# Minibinder mutations against DNA-deoxyinosine glycosylase

The target is DNA-deoxyinosine glycosylase from Neisseriales.

Target sequence: MTEFSECFPPVTQRNTKVLVLGSLPGAISLSQQQYYAHPRNHFWPIIAEIILPEILPTNYPERLSALLSAQIGLWDVVAKAQRKGSLDNDIREATHNSLGGLIETLPALKLVVFNGKTAGKAASQLPEGLAHLVLPSTSPAYTLPFKEKLAAWLAIKDYL

Starting binder: SSEELREELKYYSETLASQDQYSEAIEKFGKENGLSDEEIIKLLKKFGDEAEREGDFILAIFFRDLEDANEEKLKQKLANQ

A model of the two together, with the target as the first chain:
Amino acid sequence: MTEFSECFPPVTQRNTKVLVLGSLPGAISLSQQQYYAHPRNHFWPIIAEIILPEILPTNYPERLSALLSAQIGLWDVVAKAQRKGSLDNDIREATHNSLGGLIETLPALKLVVFNGKTAGKAASQLPEGLAHLVLPSTSPAYTLPFKEKLAAWLAIKDYL
Amino acid sequence: SSEELREELKYYSETLASQDQYSEAIEKFGKENGLSDEEIIKLLKKFGDEAEREGDFILAIFFRDLEDANEEKLKQKLANQ
Repeated sequence: MTEFSECFPPVTQRNTKVLVLGSLPGAISLSQQQYYAHPRNHFWPIIAEIILPEILPTNYPERLSALLSAQIGLWDVVAKAQRKGSLDNDIREATHNSLGGLIETLPALKLVVFNGKTAGKAASQLPEGLAHLVLPSTSPAYTLPFKEKLAAWLAIKDYL
Repeated sequence: SSEELREELKYYSETLASQDQYSEAIEKFGKENGLSDEEIIKLLKKFGDEAEREGDFILAIFFRDLEDANEEKLKQKLANQ
């Protein structure tokens, strides 16, 4: 059976200063309908360090509220993609999100962060003059230690 | 074989395997077959390309993240020499 994965709605507000874009949700995130739900994904532990002295709640809706209060937004660059092999190796059914459309709604935006190099391929879609960083993927498949990922991700604090 | 490694890593991608399990599998295969770091990176790229060609985009991203991490490890190794 062929299935399509859809990204989650953006988590942003007008005062968002940093927008984090992943590629698309992984299997566990889709199953739980939560951004970065894999228990070994480093995203939320990294956010917890960035927002200190504020404390990141354990409850997911409250985590999203804390993220927004810290002026950090979330989305993914791929809107829909095929989850499993299907009809033909030459068919790629991916629909990409309109990054420009979302960015127009964010007058305070200072930085776009791409979570990993695959997501970072979308940097060419950004408006001229908008700063961006391609940071180490928080996925457990990006096998660098947490401290190395954290060191790179701390750069976003300069824009908050 | 390289196909056996690919299937082992795919299995790990479908379970809650740790980063250490990914790394140990790759290192063991590389040592058993006398592969350089560069050859391992090319193999992981091949796995990602194959997964994408097969239409398994989630698996493709998994292999691309592994490839990218191994490139970064090599870069750090060379910078420390």

All structures here are computed models, and the binding outcomes are predictions drawn from them rather than measurements.

## Glutamine 19 to leucine

Mutating binder glutamine 19 to leucine gives a large predicted gain over the starting design. Gln19, in helix 2, lies against target Pro140 and Thr143 and hydrogen-bonds to the backbone of Tyr142, Thr143 and Leu144. Leucine cannot make those bonds and keeps only the Thr143 contact, so the contacts don't explain the gain. This variant becomes the template, the best design so far, on which the next trial builds.

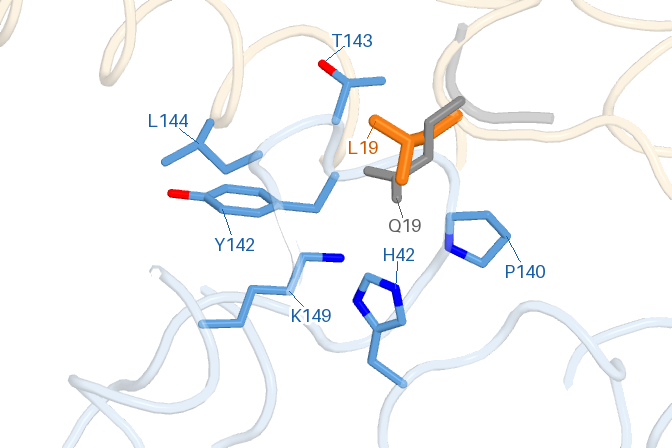
Glutamine 19 to leucine near target Pro140, Thr143 and Leu144, with the old side chain gray, the new one orange and target residues blue. Only one of the repeated predictions is pictured each time, with dashes for its possible hydrogen bonds; a bond that most other predictions lack is treated as absent in the text.

## Lysine 73 to isoleucine

With lysine 73 changed to isoleucine, the binder is predicted to bind far worse. Lys73, in helix 4, hydrogen-bonds to target Thr143 and rests against it and Leu144. The shorter, nonpolar isoleucine reaches only Leu144, and binder Leu16 also loses its hold on target His38 and Arg40. Lysine's reach and polar tip probably both matter.

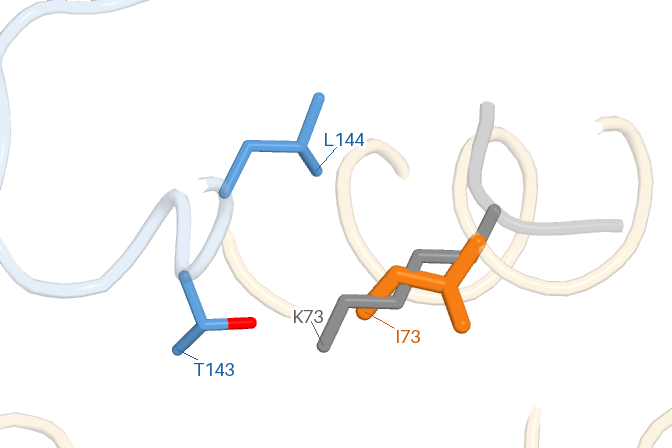
Lysine 73 to isoleucine beside target Thr143 and Leu144.

## Leucine 16 to glycine, alanine 69 to isoleucine

Pairing leucine 16 to glycine with alanine 69 to isoleucine brings a large predicted loss, and the complex cannot be modeled reliably. In the template, the loop residue Leu16 contacts target His38 and Pro39, while Ala69 in helix 4 sits against target Tyr142 and Thr143. Removing one side chain or enlarging the other could be responsible.

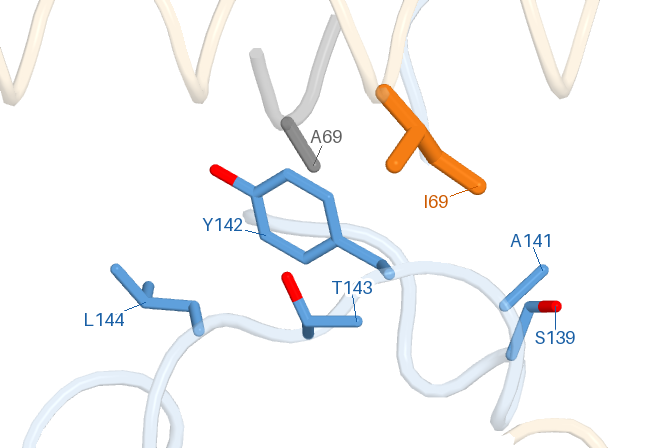
Alanine 69 to isoleucine near target Tyr142 and Thr143.

## Tyrosine 22 to leucine, isoleucine 58 to glutamate

Together, tyrosine 22 to leucine and isoleucine 58 to glutamate yield a predicted gain. In helix 2, Leu22 keeps tyrosine's contact with target Thr143 but gives up Pro140 and Ala141. In helix 4, Ile58 touches target Arg83, whereas Glu58 lies against Gly26 and Ala27 and hydrogen-bonds to the Ala27 backbone. A carboxylate suits an exposed backbone NH, though neither mutation can be credited separately. Both enter the template.

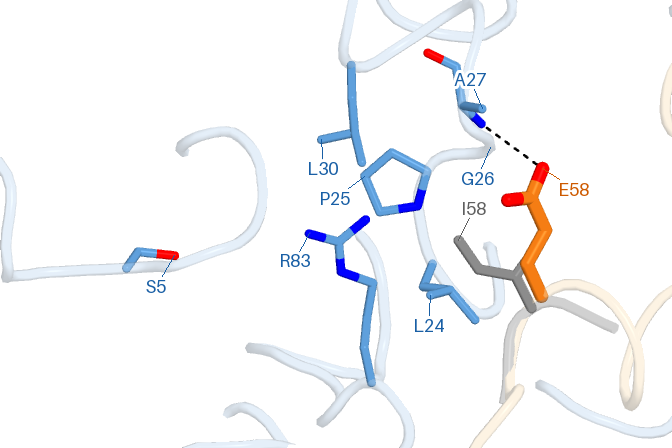
Isoleucine 58 to glutamate with target Gly26, Ala27 and Arg83.

## Glutamate 54 to arginine

Changing glutamate 54 to arginine produces a large predicted loss. Glu54, in helix 3, has no consistent target contact in this template, and arginine only grazes target Gly85, Ser86 and Arg92. Binder Asp20 gains a salt bridge to target Arg40, but binder Leu16 loses His38, Pro39 and Arg40, which suggests that the binder shifts unfavorably.

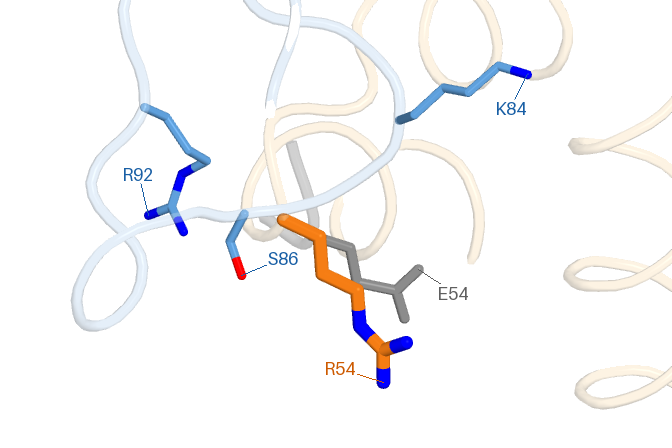
Glutamate 54 to arginine near target Lys84, Ser86 and Arg92.

## Arginine 64 to leucine, leucine 66 to isoleucine

The combination of arginine 64 to leucine and leucine 66 to isoleucine, both in helix 4, is predicted to bind much worse. Leu64 removes a positive charge near target Lys121 and just brushes Thr118. Ile66 preserves leucine's contact and backbone hydrogen bond with target Ala141, and binder Asp68 gains a salt bridge to target Lys117. None of this accounts for the loss.

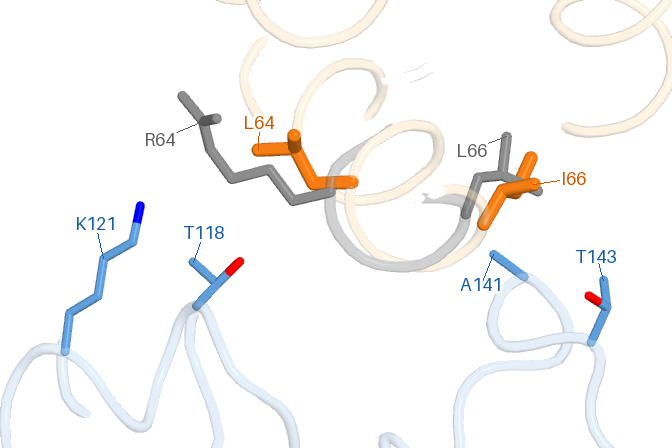
Arginine 64 to leucine and leucine 66 to isoleucine with target Thr118, Lys121 and Ala141.

## Serine 18 to tyrosine, aspartate 68 to arginine

A large predicted loss follows serine 18 to tyrosine plus aspartate 68 to arginine, with no dependable binding arrangement. In the template, the loop residue Ser18 touches target Arg40, and Asp68 in helix 4 meets target Lys117 and Tyr142. Arginine could repel Lys117, or tyrosine could crowd Arg40.

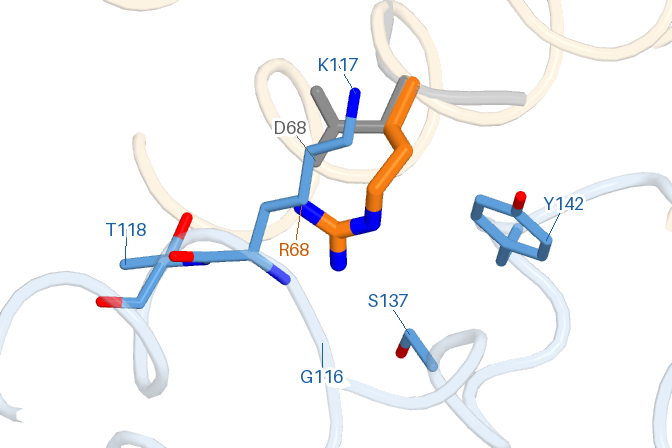
Aspartate 68 to arginine, overlaid on the template's pose, near target Lys117 and Tyr142.

## Alanine 69 to proline

Alanine 69 to proline is predicted to bind far worse, and the binder's placement becomes uncertain. Proline lacks the backbone NH that a helix needs, so it may distort helix 4 just where alanine meets target Tyr142 and Thr143.

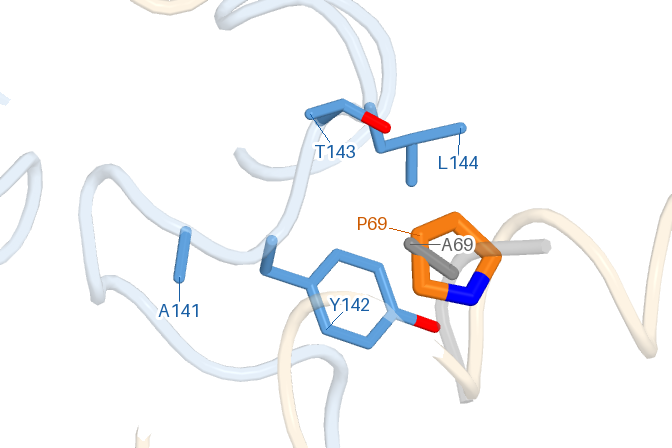
Alanine 69 to proline beside target Tyr142 and Thr143.

## Phenylalanine 57 to histidine

Swapping phenylalanine 57 for histidine leaves predicted binding about the same. Phe57, early in helix 4, touches target Ala81, Gln82, Arg92 and Glu93, while the smaller, more polar ring retains only Ala81. The other contacts apparently add little. The template keeps phenylalanine.

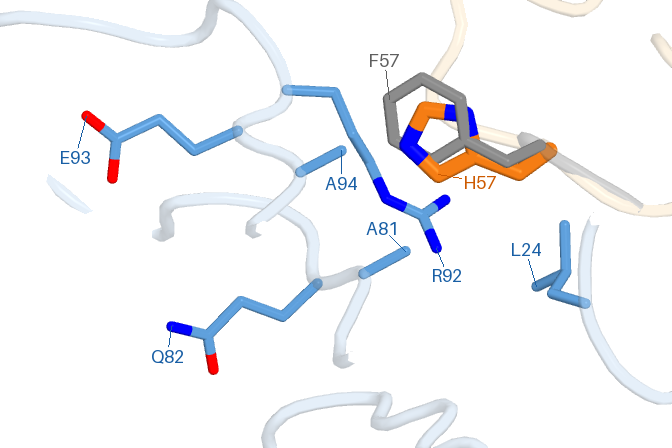
Phenylalanine 57 to histidine among target Ala81, Gln82, Arg92 and Glu93.

## Alanine 69 to glutamine, asparagine 70 to histidine

Mutating alanine 69 to glutamine and asparagine 70 to histidine causes a large predicted loss and leaves no trustworthy model of the complex. Asn70 only skims target Thr143, whereas Ala69 nestles against it and Tyr142. Crowding by glutamine is plausible, but this trial doesn't isolate it.

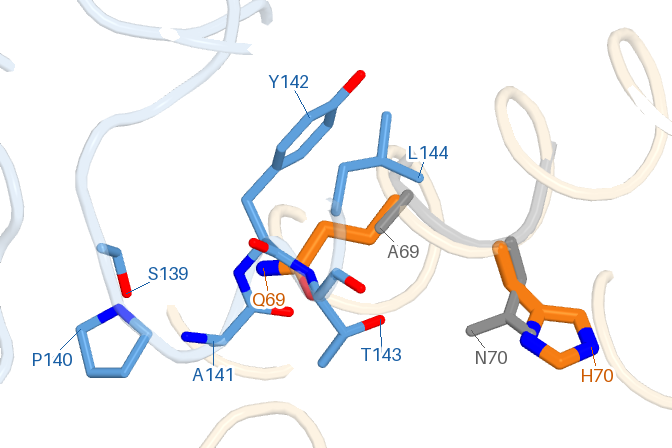
Alanine 69 to glutamine and asparagine 70 to histidine, overlaid on the template's pose, near target Tyr142 and Thr143.

## Glutamate 72 to tryptophan

With glutamate 72 changed to tryptophan, the design is predicted to bind worse. Both side chains reach from helix 4 to target Leu144. However, the hydrogen bonds from binder Leu66 to target Ala141 and from binder Gln76 to target Glu148 disappear, so the bulky ring may nudge the helix out of position.

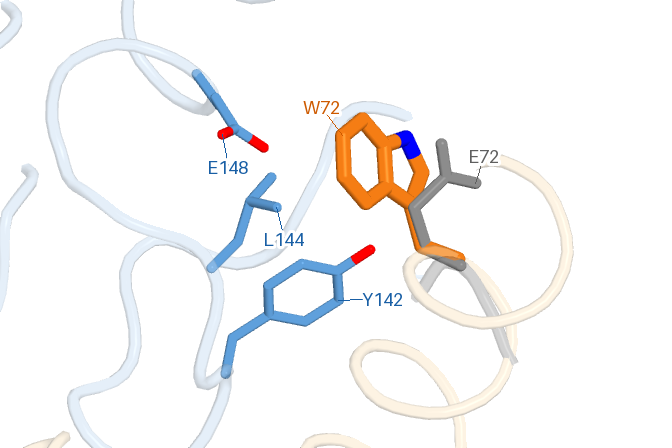
Glutamate 72 to tryptophan with target Tyr142, Leu144 and Glu148.

## Leucine 19 to glutamine

Returning leucine 19 to glutamine gives a predicted gain. Leucine touches only target Thr143. Glutamine adds Pro140 and hydrogen-bonds to the backbone of Thr143 and Leu144, as well as to Lys149, which plausibly favors its amide. The preference is opposite to that of the first trial, perhaps because the binder now carries Leu22 and Glu58. Gln19 joins the template.

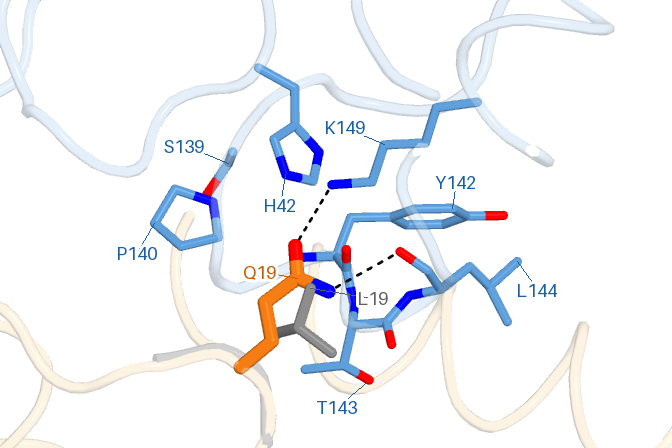
Leucine 19 to glutamine near target Pro140, Thr143, Leu144 and Lys149.

## Aspartate 68 to asparagine, glutamate 71 to arginine

Aspartate 68 to asparagine with glutamate 71 to arginine is predicted to bind much worse, and no convincing complex emerges. Both helix 4 acids face target Lys117, with Glu71 forming a salt bridge. Together the mutations turn a negative patch positive, probably a poor match for that lysine.

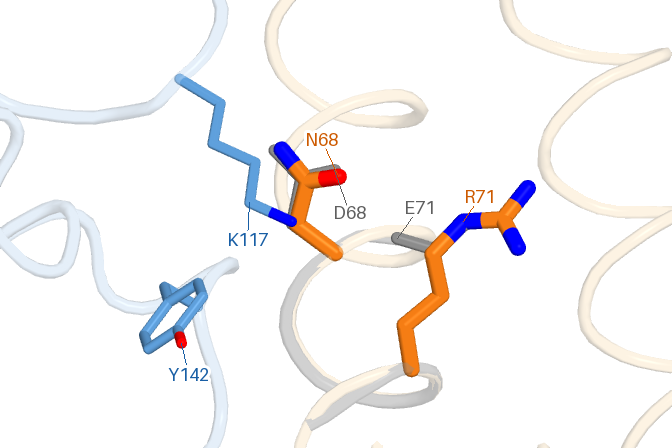
Aspartate 68 to asparagine and glutamate 71 to arginine, overlaid on the template's pose, beside target Lys117 and Tyr142.

## Phenylalanine 62 to asparagine

Replacing phenylalanine 62 with asparagine leads to a large predicted loss. The helix 4 ring rests on target Ala141, while asparagine hardly reaches it or Ser139. Binder Leu16 also loses target Ile28, His38 and Pro39, suggesting that the hydrophobic ring supports the binder's shape as well as the interface.

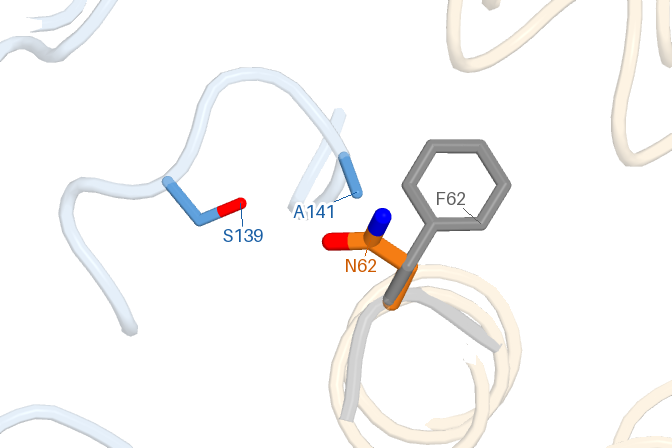
Phenylalanine 62 to asparagine near target Ser139 and Ala141.

## Glutamate 54 to methionine

Glutamate 54 to methionine is predicted to bind far worse. Glutamate now grazes target Leu87, and methionine merely brushes Lys84. Elsewhere, binder Gln19 loses its bond to target Lys149, although binder Asp68 gains a salt bridge to target Lys117. Both arginine and methionine remove a negative charge near a basic target loop, a possible cause that the direct contacts don't establish.

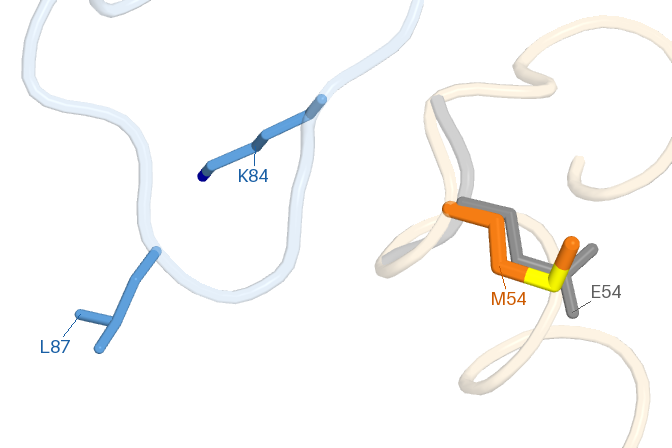
Glutamate 54 to methionine with target Lys84 and Leu87.

## Isoleucine 61 to glutamate

Predicted binding is essentially unchanged by isoleucine 61 to glutamate. Ile61, in helix 4, lies against target Ser23 and Leu24. Glutamate instead hydrogen-bonds to Ser23 and touches Thr118, apparently an even trade of nonpolar contact for polar. The template retains isoleucine.

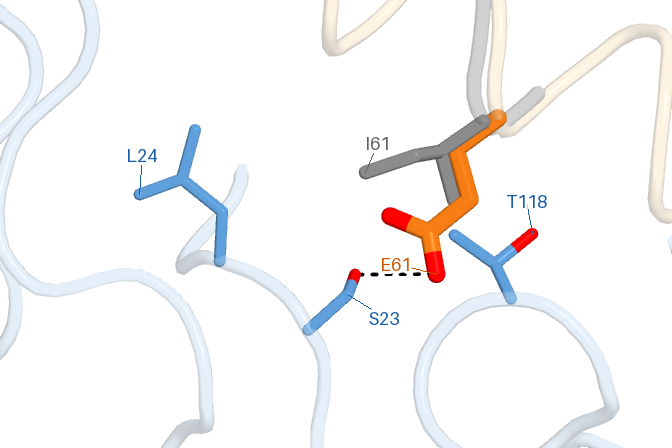
Isoleucine 61 to glutamate among target Ser23, Leu24 and Thr118.

## Glutamate 52 to tyrosine

Mutating glutamate 52 to tyrosine results in a large predicted loss, with no reliable placement of the binder. Glu52, in helix 3, makes no lasting target contact, so the interface offers no explanation. An effect on the binder's own fold is possible.

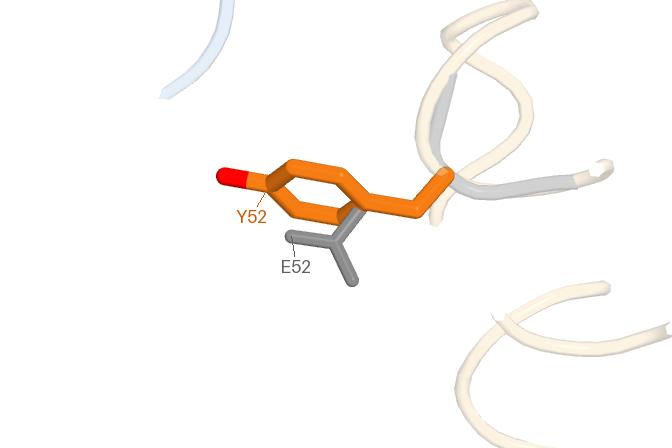
Glutamate 52 to tyrosine, overlaid on the template's pose, with no target residue close enough to draw.

## Alanine 69 to leucine

Alanine 69 to leucine is predicted to bind much worse, and the model cannot settle on a complex. Leucine suits helices, so the likelier problem is size: the space against target Tyr142 and Thr143 seems to fit little more than a methyl group. That agrees with every replacement tried here.

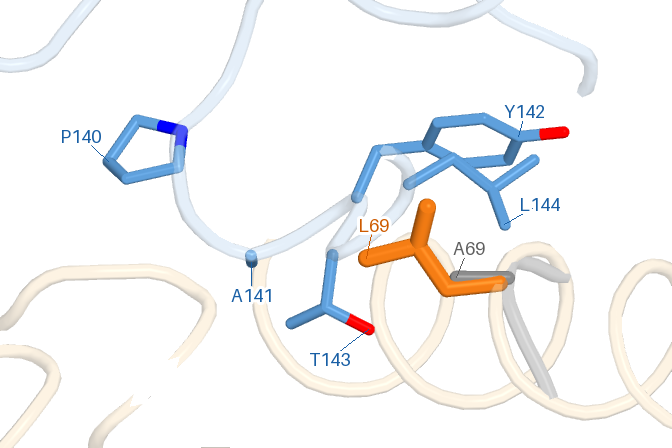
Alanine 69 to leucine, overlaid on the template's pose, beside target Tyr142 and Thr143.

## The best design and what the predictions favor

The best design differs from the start by tyrosine 22 to leucine and isoleucine 58 to glutamate. It is predicted to bind far better, with a confidently modeled interface.

Final binder: SSEELREELKYYSETLASQDQLSEAIEKFGKENGLSDEEIIKLLKKFGDEAEREGDFELAIFFRDLEDANEEKLKQKLANQ

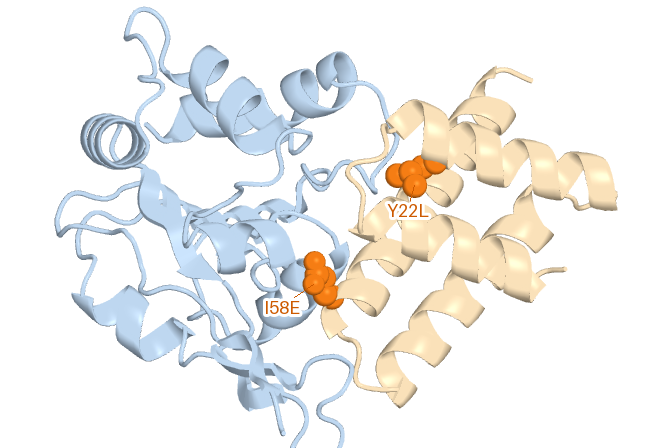
The final complex, with the target pale blue, the binder pale orange and side chains that differ from the start as orange spheres.

The predictions favor a close fit between binder helix 4 and the target loop from Ser137 to Leu144. That fit calls for tiny Ala69, a large hydrophobic Phe62 and a long, polar Lys73. Binder Asp65 and Leu66 add modeled hydrogen bonds to target Ser137 and Ala141, though neither is tested alone. From helix 2, glutamine is preferred at 19 once Leu22 and Glu58 are present.

Around this core, the models favor acids at binder positions 68 and 71 facing target Lys117, Glu58 at the backbone of target Ala27, and hydrophobic Leu16 against target His38 and Pro39. Support for these comes from paired mutations and changes in contacts. Binder positions 57 and 61 are more forgiving, accepting histidine and glutamate respectively.

The predictions argue against bulk or proline at binder position 69, tryptophan at 72 and positive charge opposite target Lys117. They also favor keeping binder Glu52 and Glu54, whose replacements fare poorly even though these residues have little or no contact with the target.